Substitutions in a nanobody modelled against a DUF309 domain-containing protein

Target, a DUF309 domain-containing protein: MDTEIPEEFWQGIDQFNQSDFYACHDTLEAIWIEAPVLDKNFYQGILQIAVGLYHLGNHNWRGAVILMGEGLNRLSNYQPDYHGIDVEQLIDETSEFLGQVQQIGTDRVSQIVLIPTSSEGQIFLRPPIIQKVQSSA

Starting nanobody, numbered sequentially along the chain: QVQLQESGGGLVQAGGSLRLSCAASGYTFSDAYMAWYRQAPGKEREFVAAIYSRGLTYYADSVKGRFTISRDNAKNTVYLQMNSLKPEDTAVYYCAAASGLTLDITYYWGQGTQVTVSS

The predicted pose of the binder on its target:
Amino acid sequence: MDTEIPEEFWQGIDQFNQSDFYACHDTLEAIWIEAPVLDKNFYQGILQIAVGLYHLGNHNWRGAVILMGEGLNRLSNYQPDYHGIDVEQLIDETSEFLGQVQQIGTDRVSQIVLIPTSSEGQIFLRPPIIQKVQSSA
Amino acid sequence: QVQLQESGGGLVQAGGSLRLSCAASGYTFSDAYMAWYRQAPGKEREFVAAIYSRGLTYYADSVKGRFTISRDNAKNTVYLQMNSLKPEDTAVYYCAAASGLTLDITYYWGQGTQVTVSS
């Protein structure tokens, strides 16, 4: 079950972790288009979470909750880790984050910020972070 | 083209149960997000429950443990089983679907079905 990842994959992960979600989408979509069938859901799962976070930053609650949930679903078969990514951790963080976004609802989506703030009336939600697994070699 | 049709609403006493159905036509939703929303008079439409393409579910806190969303992809239908109904569940219930699992998302809404819970 071993496939190889493109070099650009780690650029996409860095973009994700820097909250550059639009760039992450572009990078991972290009990889996903050419990916082997075995890996398509892996790349699509991550890029869908990124697009969901992009939508949330634009206060699009429905886009955020739809895409984050679909991304989580696609990643479920790649647990606990795959291609050097701690998939279980990403799923756990994203699932908790998605639950918080759903409880906040459409009425308060404009109050959500993804960067720590001291402003009153804002709700800081820490975005998920993709972590690498430690190489065992 | 794409149509969502809700059914199964009605009048029920508090503590009772209802099962809503939402049948889709003009499109196969096996890979679509499906959800139920509700709207009481004079209020905004609010989220009730969602089911994702591969079975992940989410519920509003107000309905957790009482409502169950499910789907039958062969019948192109999503269901909402509502148990232990309360007067505050009174609303028009809307089925929603979304496709376009990228930057562009298309949303579809049903026409709604009335649920009335008497005390």
């Amino acid at each position: 079950m071993d496939t190889e990842i493109p070099e650009e994959f780690w650029q996409g992960i860095d973009q994700f972790n820097q909250s550059d979600f639009y760039a992450c989408h572009d990078t991972l979509e290009a990889i996903w288009i050419e990916a082997p069938v075995l890996d398509k859901n892996f790349y699509q799962g991550i890029l869908q979470i990124a697009v969901g976070l992009y939508h949330l930053g634009n206060h699009n609650w429905r886009g955020a909750v739809i895409l984050m949930g679909e991304g989580l679903n696609r990643l479920s078969n790649y647990q606990p880790d795959y291609h050097g990514i701690d998939v279980e951790q990403l799923i756990d963080e994203t699932s908790e984050f998605l639950g918080q976004v759903q409880q906040i609802g459409t009425d308060r989506v404009s109050q959500i910020v993804l960067i720590p703030t001291s402003s009153e009336g804002q709700i800081f939600l820490r975005p998920p972070i993709i972590q690498k697994v430690q190489s065992s070699a | 083209q794409v149509q969502l049709q809700e059914s199964g609403g009605g009048l029920v006493q508090a503590g009772g149960s209802l099962r809503l159905s939402c049948a889709a036509s003009g499109y196969t939703f096996s890979d679509a997000y499906m959800a139920w929303y509700r709207q009481a008079p004079g209020k905004e439409r609010e989220f009730v429950a969602a089911i994702y393409s591969r079975g992940l579910t989410y519920y509003a806190d107000s309905v957790k443990g009482r409502f169950t969303i499910s789907r039958d992809n062969a019948k192109n239908t999503v269901y909402l089983q509502m148990n232990s109904l309360k007067p505050e569940d009174t609303a028009v219930y809307y089925c929603a679907a979304a496709s376009g699992l990228t930057l562009d998302i298309t949303y579809y809404w049903g026409q709604g079905t009335q649920v009335t819970v008497s005390s």

All structures and binding effects described here are predicted by computation, and none has been measured.

The first mutant combines Tyr33Phe in the binder's CDR1 loop with Tyr52Phe and Arg54Asn in CDR2. Tyr33 rests against target Ile66, and Arg54 against target Asn73 and Arg74. Tyr52 covers target Val65, Ile66, Gly69 and Glu70 and hydrogen-bonds to the Val65 backbone. In this binder, the combination sharply reduces predicted binding. No reliable bound arrangement emerges. Loss of the Tyr52 hydroxyl may contribute, but the three effects cannot be separated.

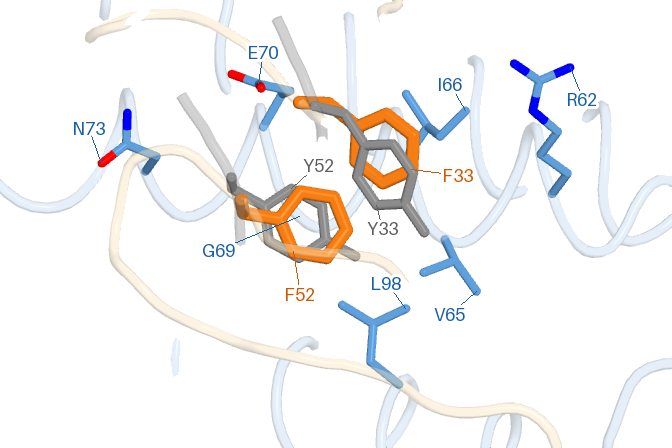
Tyr52Phe and Tyr33Phe near target Val65, Ile66 and Glu70, with old side chains gray, new ones orange and target residues blue. Only one of the repeated predictions is pictured each time, with dashes for its possible hydrogen bonds; the discussion ignores those that don't recur across predictions.

Tyr52His changes only the tyrosine lying along the target helix from Val65 to Glu70. Versus the current lead, still the starting nanobody, this mutant is predicted to bind far worse. Its placement on the target is uncertain. The smaller, more polar ring probably cannot supply both the packing and the reach to the backbone.

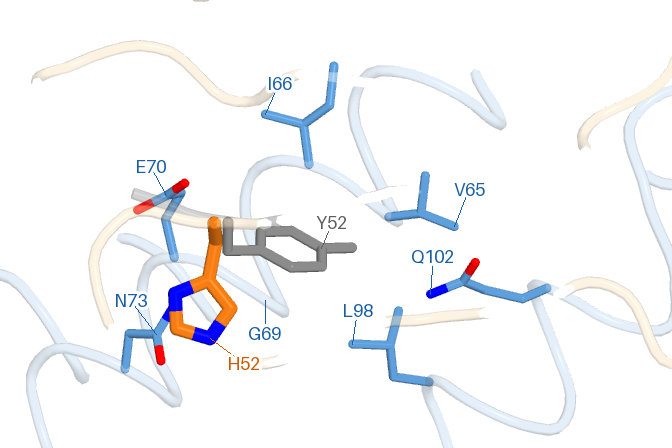
Tyr52His laid onto the earlier pose, beside target Val65, Ile66, Gly69 and Glu70.

Arg54Leu replaces the arginine that touches target Asn73 and sits near the positive charge of target Arg74. Introduced into the binder, it improves the predicted affinity, and the mutant becomes the current lead. Leu54 keeps both contacts and adds a backbone hydrogen bond to Asn73. A neutral side chain likely preserves the packing while relieving charge repulsion.

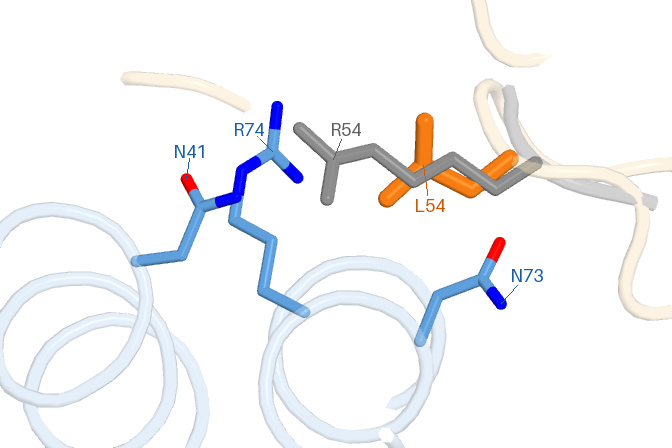
Arg54Leu beside target Asn73 and Arg74.

Ser53Tyr is combined with Leu103Thr and Ile105Trp in CDR3. Ser53 hydrogen-bonds to target Glu70 through both backbone and side chain, Leu103 nestles among target Tyr22, His25, Val51 and Tyr54, and Ile105 meets target Gly63 and Leu67. With these substitutions in place, predicted binding falls steeply. No dependable complex is obtained, so crowding at positions 53 and 105 and lost hydrophobic contact at 103 are only possible causes.

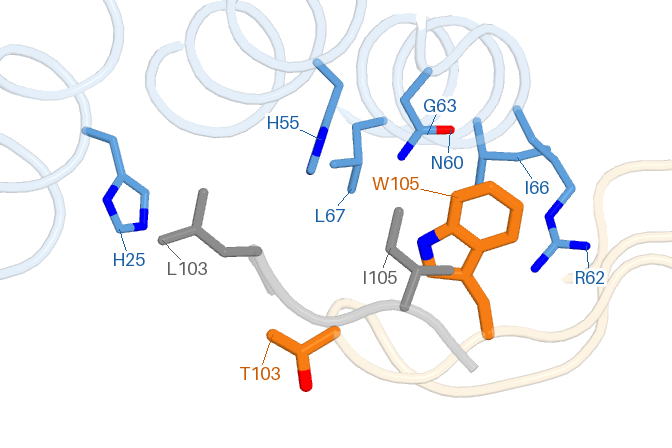
Ile105Trp and Leu103Thr near target His25, His55, Gly63 and Leu67.

Leu101Asp alters a CDR3 residue that grazes target Gln48, Leu67 and Arg74. With this substitution, the modelled complex seems more loosely bound. Asp101 finds no lasting partner, although binder Thr102 gains contacts with target His25 and Leu47, and binder Ala98 with target Ile66. The cost of bringing an unpaired charge near the interface may outweigh these gains.

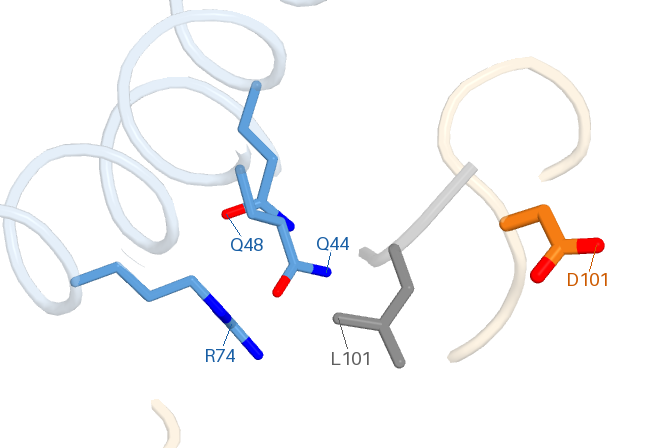
Leu101Asp with target Gln44, Gln48 and Arg74.

Another mutant joins Tyr58Ile in CDR2 with Ala98Gly and Leu103Phe in CDR3. Tyr58 contacts target Gln102, Ala98 brushes target Ile66, and Leu103 occupies the target patch of Tyr22, His25, Val51 and Tyr54. Applied together, the substitutions are predicted to benefit binding, and all three are carried forward. Ile58 now meets target Leu98, Gly98 remains peripheral, and binder Thr102 gains a backbone hydrogen bond to target His55, while some packing elsewhere is lost. Phe103 keeps the leucine's partners and may fill their largely aromatic patch better, though its contribution is not isolated.

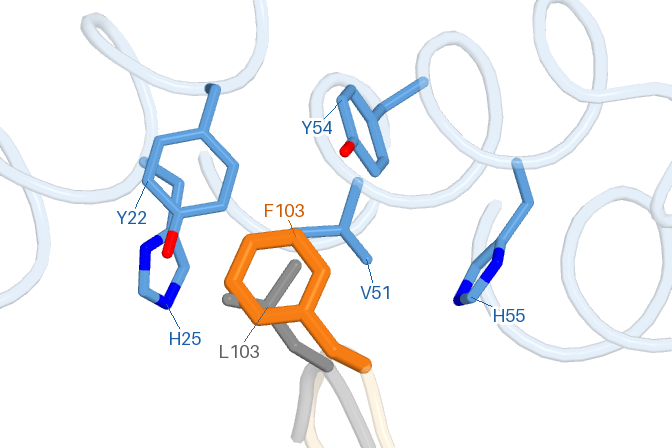
Leu103Phe among target Tyr22, His25, Val51, Tyr54 and His55.

Gly100Ala adds a methyl group where CDR3 passes lightly over target Gln48, Ile66 and Leu67. In this binder, it reduces predicted binding. Ala100 does settle against Leu67, so the contacts do not explain the decline. The loop may need glycine's small size or backbone freedom.

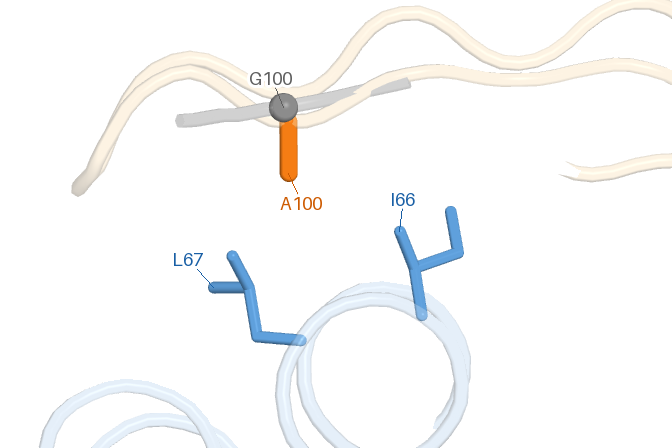
Gly100Ala beside target Ile66 and Leu67.

Tyr107Leu replaces a CDR3 ring that lies against target Arg62 and Ile66. Versus the current lead, the mutant is expected to bind far worse. Leu107 retains only Arg62, and backbone hydrogen bonds disappear from binder Leu54 and Gly55 to target Asn73 and from binder Thr102 to target His55. A flat ring here may help seat both loops.

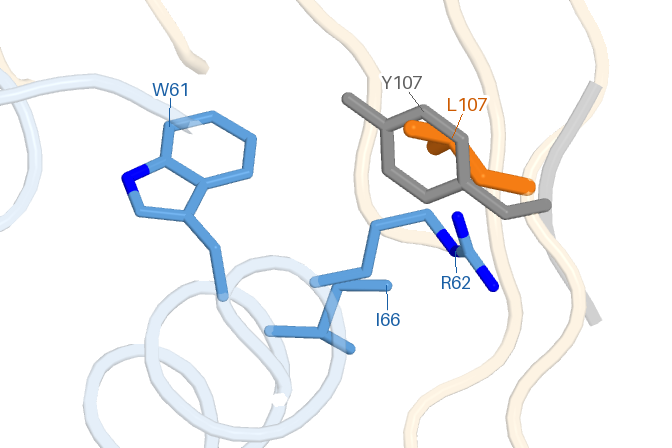
Tyr107Leu with target Trp61, Arg62 and Ile66.

Tyr107Phe removes just the hydroxyl from the same ring beside target Arg62 and Ile66. Introduced into the binder, it gives a higher computed affinity and joins the current lead. Phe107 keeps Arg62 and exchanges Ile66 for target Trp61, while binder Leu56 loses contact with target Gly69. Taken with the leucine result, this suggests that the site favors an aromatic ring, which may settle toward Trp61 more easily without the hydroxyl.

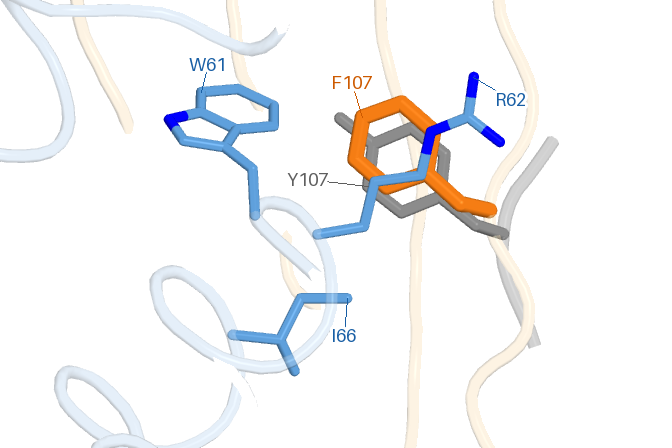
Tyr107Phe with target Trp61, Arg62 and Ile66.

Gly55His places a side chain on a CDR2 residue whose backbone hydrogen-bonds to target Asn73. With it in place, modelled binding falls sharply. His55 makes no persistent target contact, binder Tyr52 loses its packing against target Ile66 and Glu70, and binder Ser53 loses its backbone bond to Glu70. Despite some new packing elsewhere, the histidine probably disturbs a turn that depends on glycine.

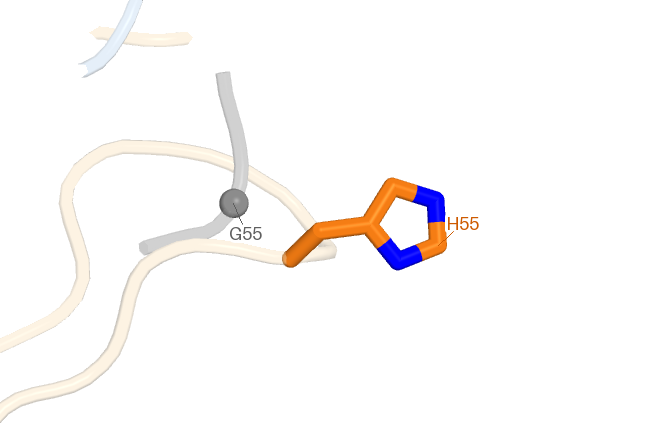
Gly55His with the old binder laid onto the new pose and no target residue close enough to be drawn.

Ser53Val changes the serine whose backbone and hydroxyl both bond to target Glu70. With this substitution, the predicted complex appears less tightly bound. Val53 keeps the backbone bond but offers the carboxylate only nonpolar contact, which likely makes a poor replacement for the hydroxyl. Binder Leu101 also loses a backbone bond to target Gln48, and binder Thr102 its contact with target Val51.

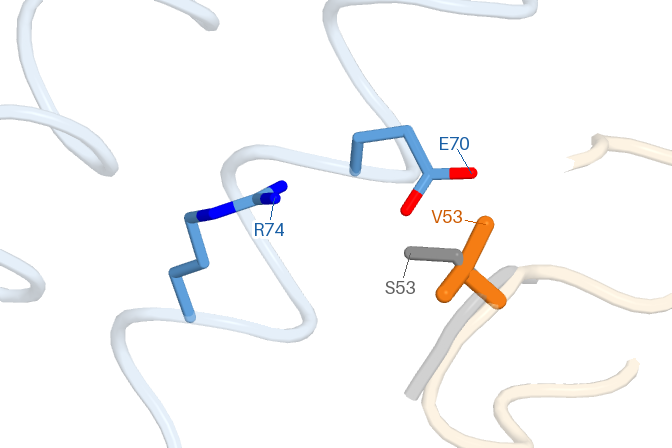
Ser53Val beside target Glu70 and Arg74.

Phe107Asp puts a carboxylate in place of the ring touching target Trp61 and Arg62. Applied to this binder, it is predicted to be highly detrimental to binding. The mutant cannot be positioned reliably. Any attraction to Arg62 apparently fails to replace the aromatic surface.

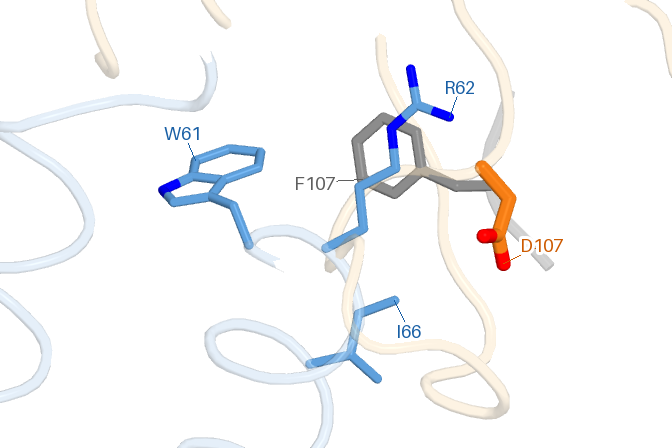
Phe107Asp laid onto the earlier pose, near target Trp61, Arg62 and Ile66.

Tyr52Asp, Ser53Thr and Gly98Asp are made together. In the current lead, Tyr52 spans target Ile66, Gly69 and Glu70 and hydrogen-bonds to target Val65 and Gln102, while Ser53 bonds to Glu70 and Gly98 skims Ile66. In this binder, the set greatly reduces computed binding. No well-defined complex results. Removing the tyrosine and adding negative charge near Glu70 are plausible causes, although neither is isolated here.

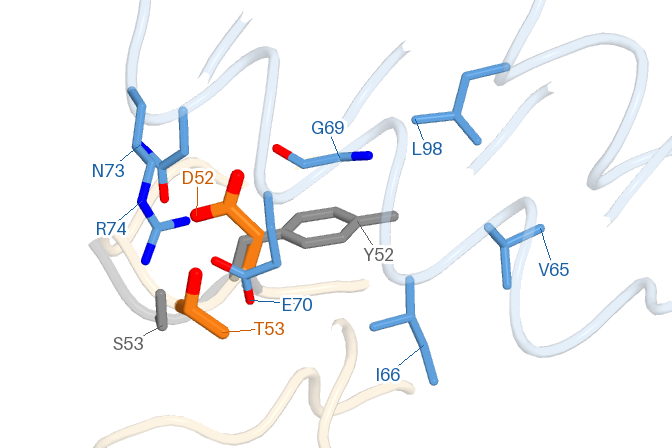
Tyr52Asp and Ser53Thr laid onto the earlier pose, near target Val65, Ile66, Gly69 and Glu70.

Gly100Arg brings a long, positive side chain to the glycine in glancing contact with target Gln48, Ile66 and Leu67. Versus the current lead, the mutant is predicted to bind much more weakly. Arg100 reaches target Glu70 but also approaches target Arg74, and binder Leu101 loses its backbone bond to Gln48. Charge repulsion may compound the intolerance of side chains suggested by alanine.

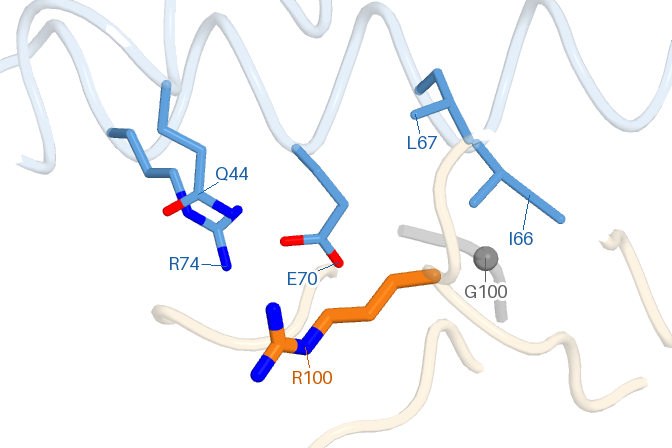
Gly100Arg among target Ile66, Leu67, Glu70 and Arg74.

Tyr33Arg, Ser53Gly and Phe103Lys alter all three binder loops. Tyr33 leans on target Ile66, Ser53 bonds to target Glu70, and Phe103 sits among target Tyr22, His25, Val51 and Tyr54. Introduced together, they severely compromise the predicted affinity. Arg33 contacts target Val65 and Ile66 and hydrogen-bonds to target Gln102, but Gly53 only grazes target Asn73, and Lys103 target His55. Losing both the Glu70 bonds and the aromatic patch probably outweighs the arginine's new contacts.

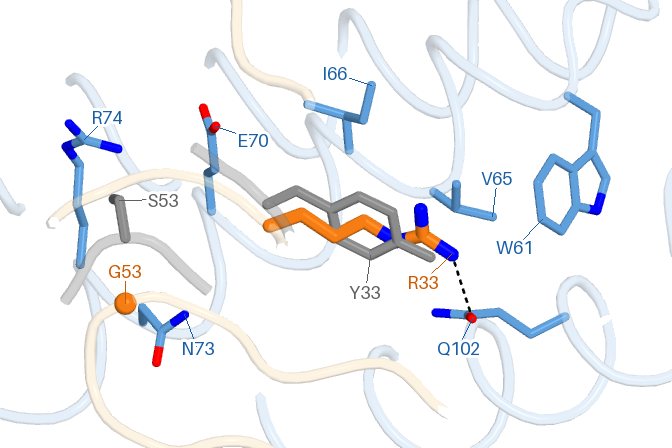
Tyr33Arg and Ser53Gly near target Val65, Ile66, Glu70, Asn73 and Gln102.

The best design overall carries Arg54Leu, Tyr58Ile, Ala98Gly, Leu103Phe and Tyr107Phe, and is predicted to bind far better than the starting nanobody.

Final sequence: QVQLQESGGGLVQAGGSLRLSCAASGYTFSDAYMAWYRQAPGKEREFVAAIYSLGLTIYADSVKGRFTISRDNAKNTVYLQMNSLKPEDTAVYYCAAGSGLTFDITFYWGQGTQVTVSS

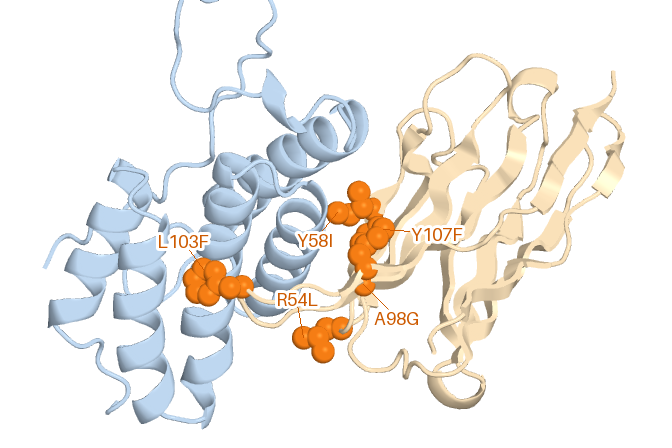
The whole final complex, with the target pale blue, the binder pale orange and side chains that differ from the start as orange spheres.

Against this target, the predictions favor an interface carried by CDR2 and CDR3. In CDR2, they favor tyrosine at 52 to lie along the target helix and bond to its Val65 backbone, serine at 53 to bond to target Glu70, and a neutral residue such as leucine at 54 beside target Asn73 and Arg74. In CDR3, they favor an aromatic ring at 107, preferably phenylalanine, against target Trp61 and Arg62, and a hydrophobic residue at 103 for target Tyr22, His25, Val51 and Tyr54. Phenylalanine at 103 is supported only in combination with binder Ile58 and Gly98.

The predictions disfavor replacing the binder's glycines at 55 and 100, placing positive charge near target Arg74, putting aspartate at binder position 101 or 107, and exchanging the rings at 52 and 107 for smaller side chains.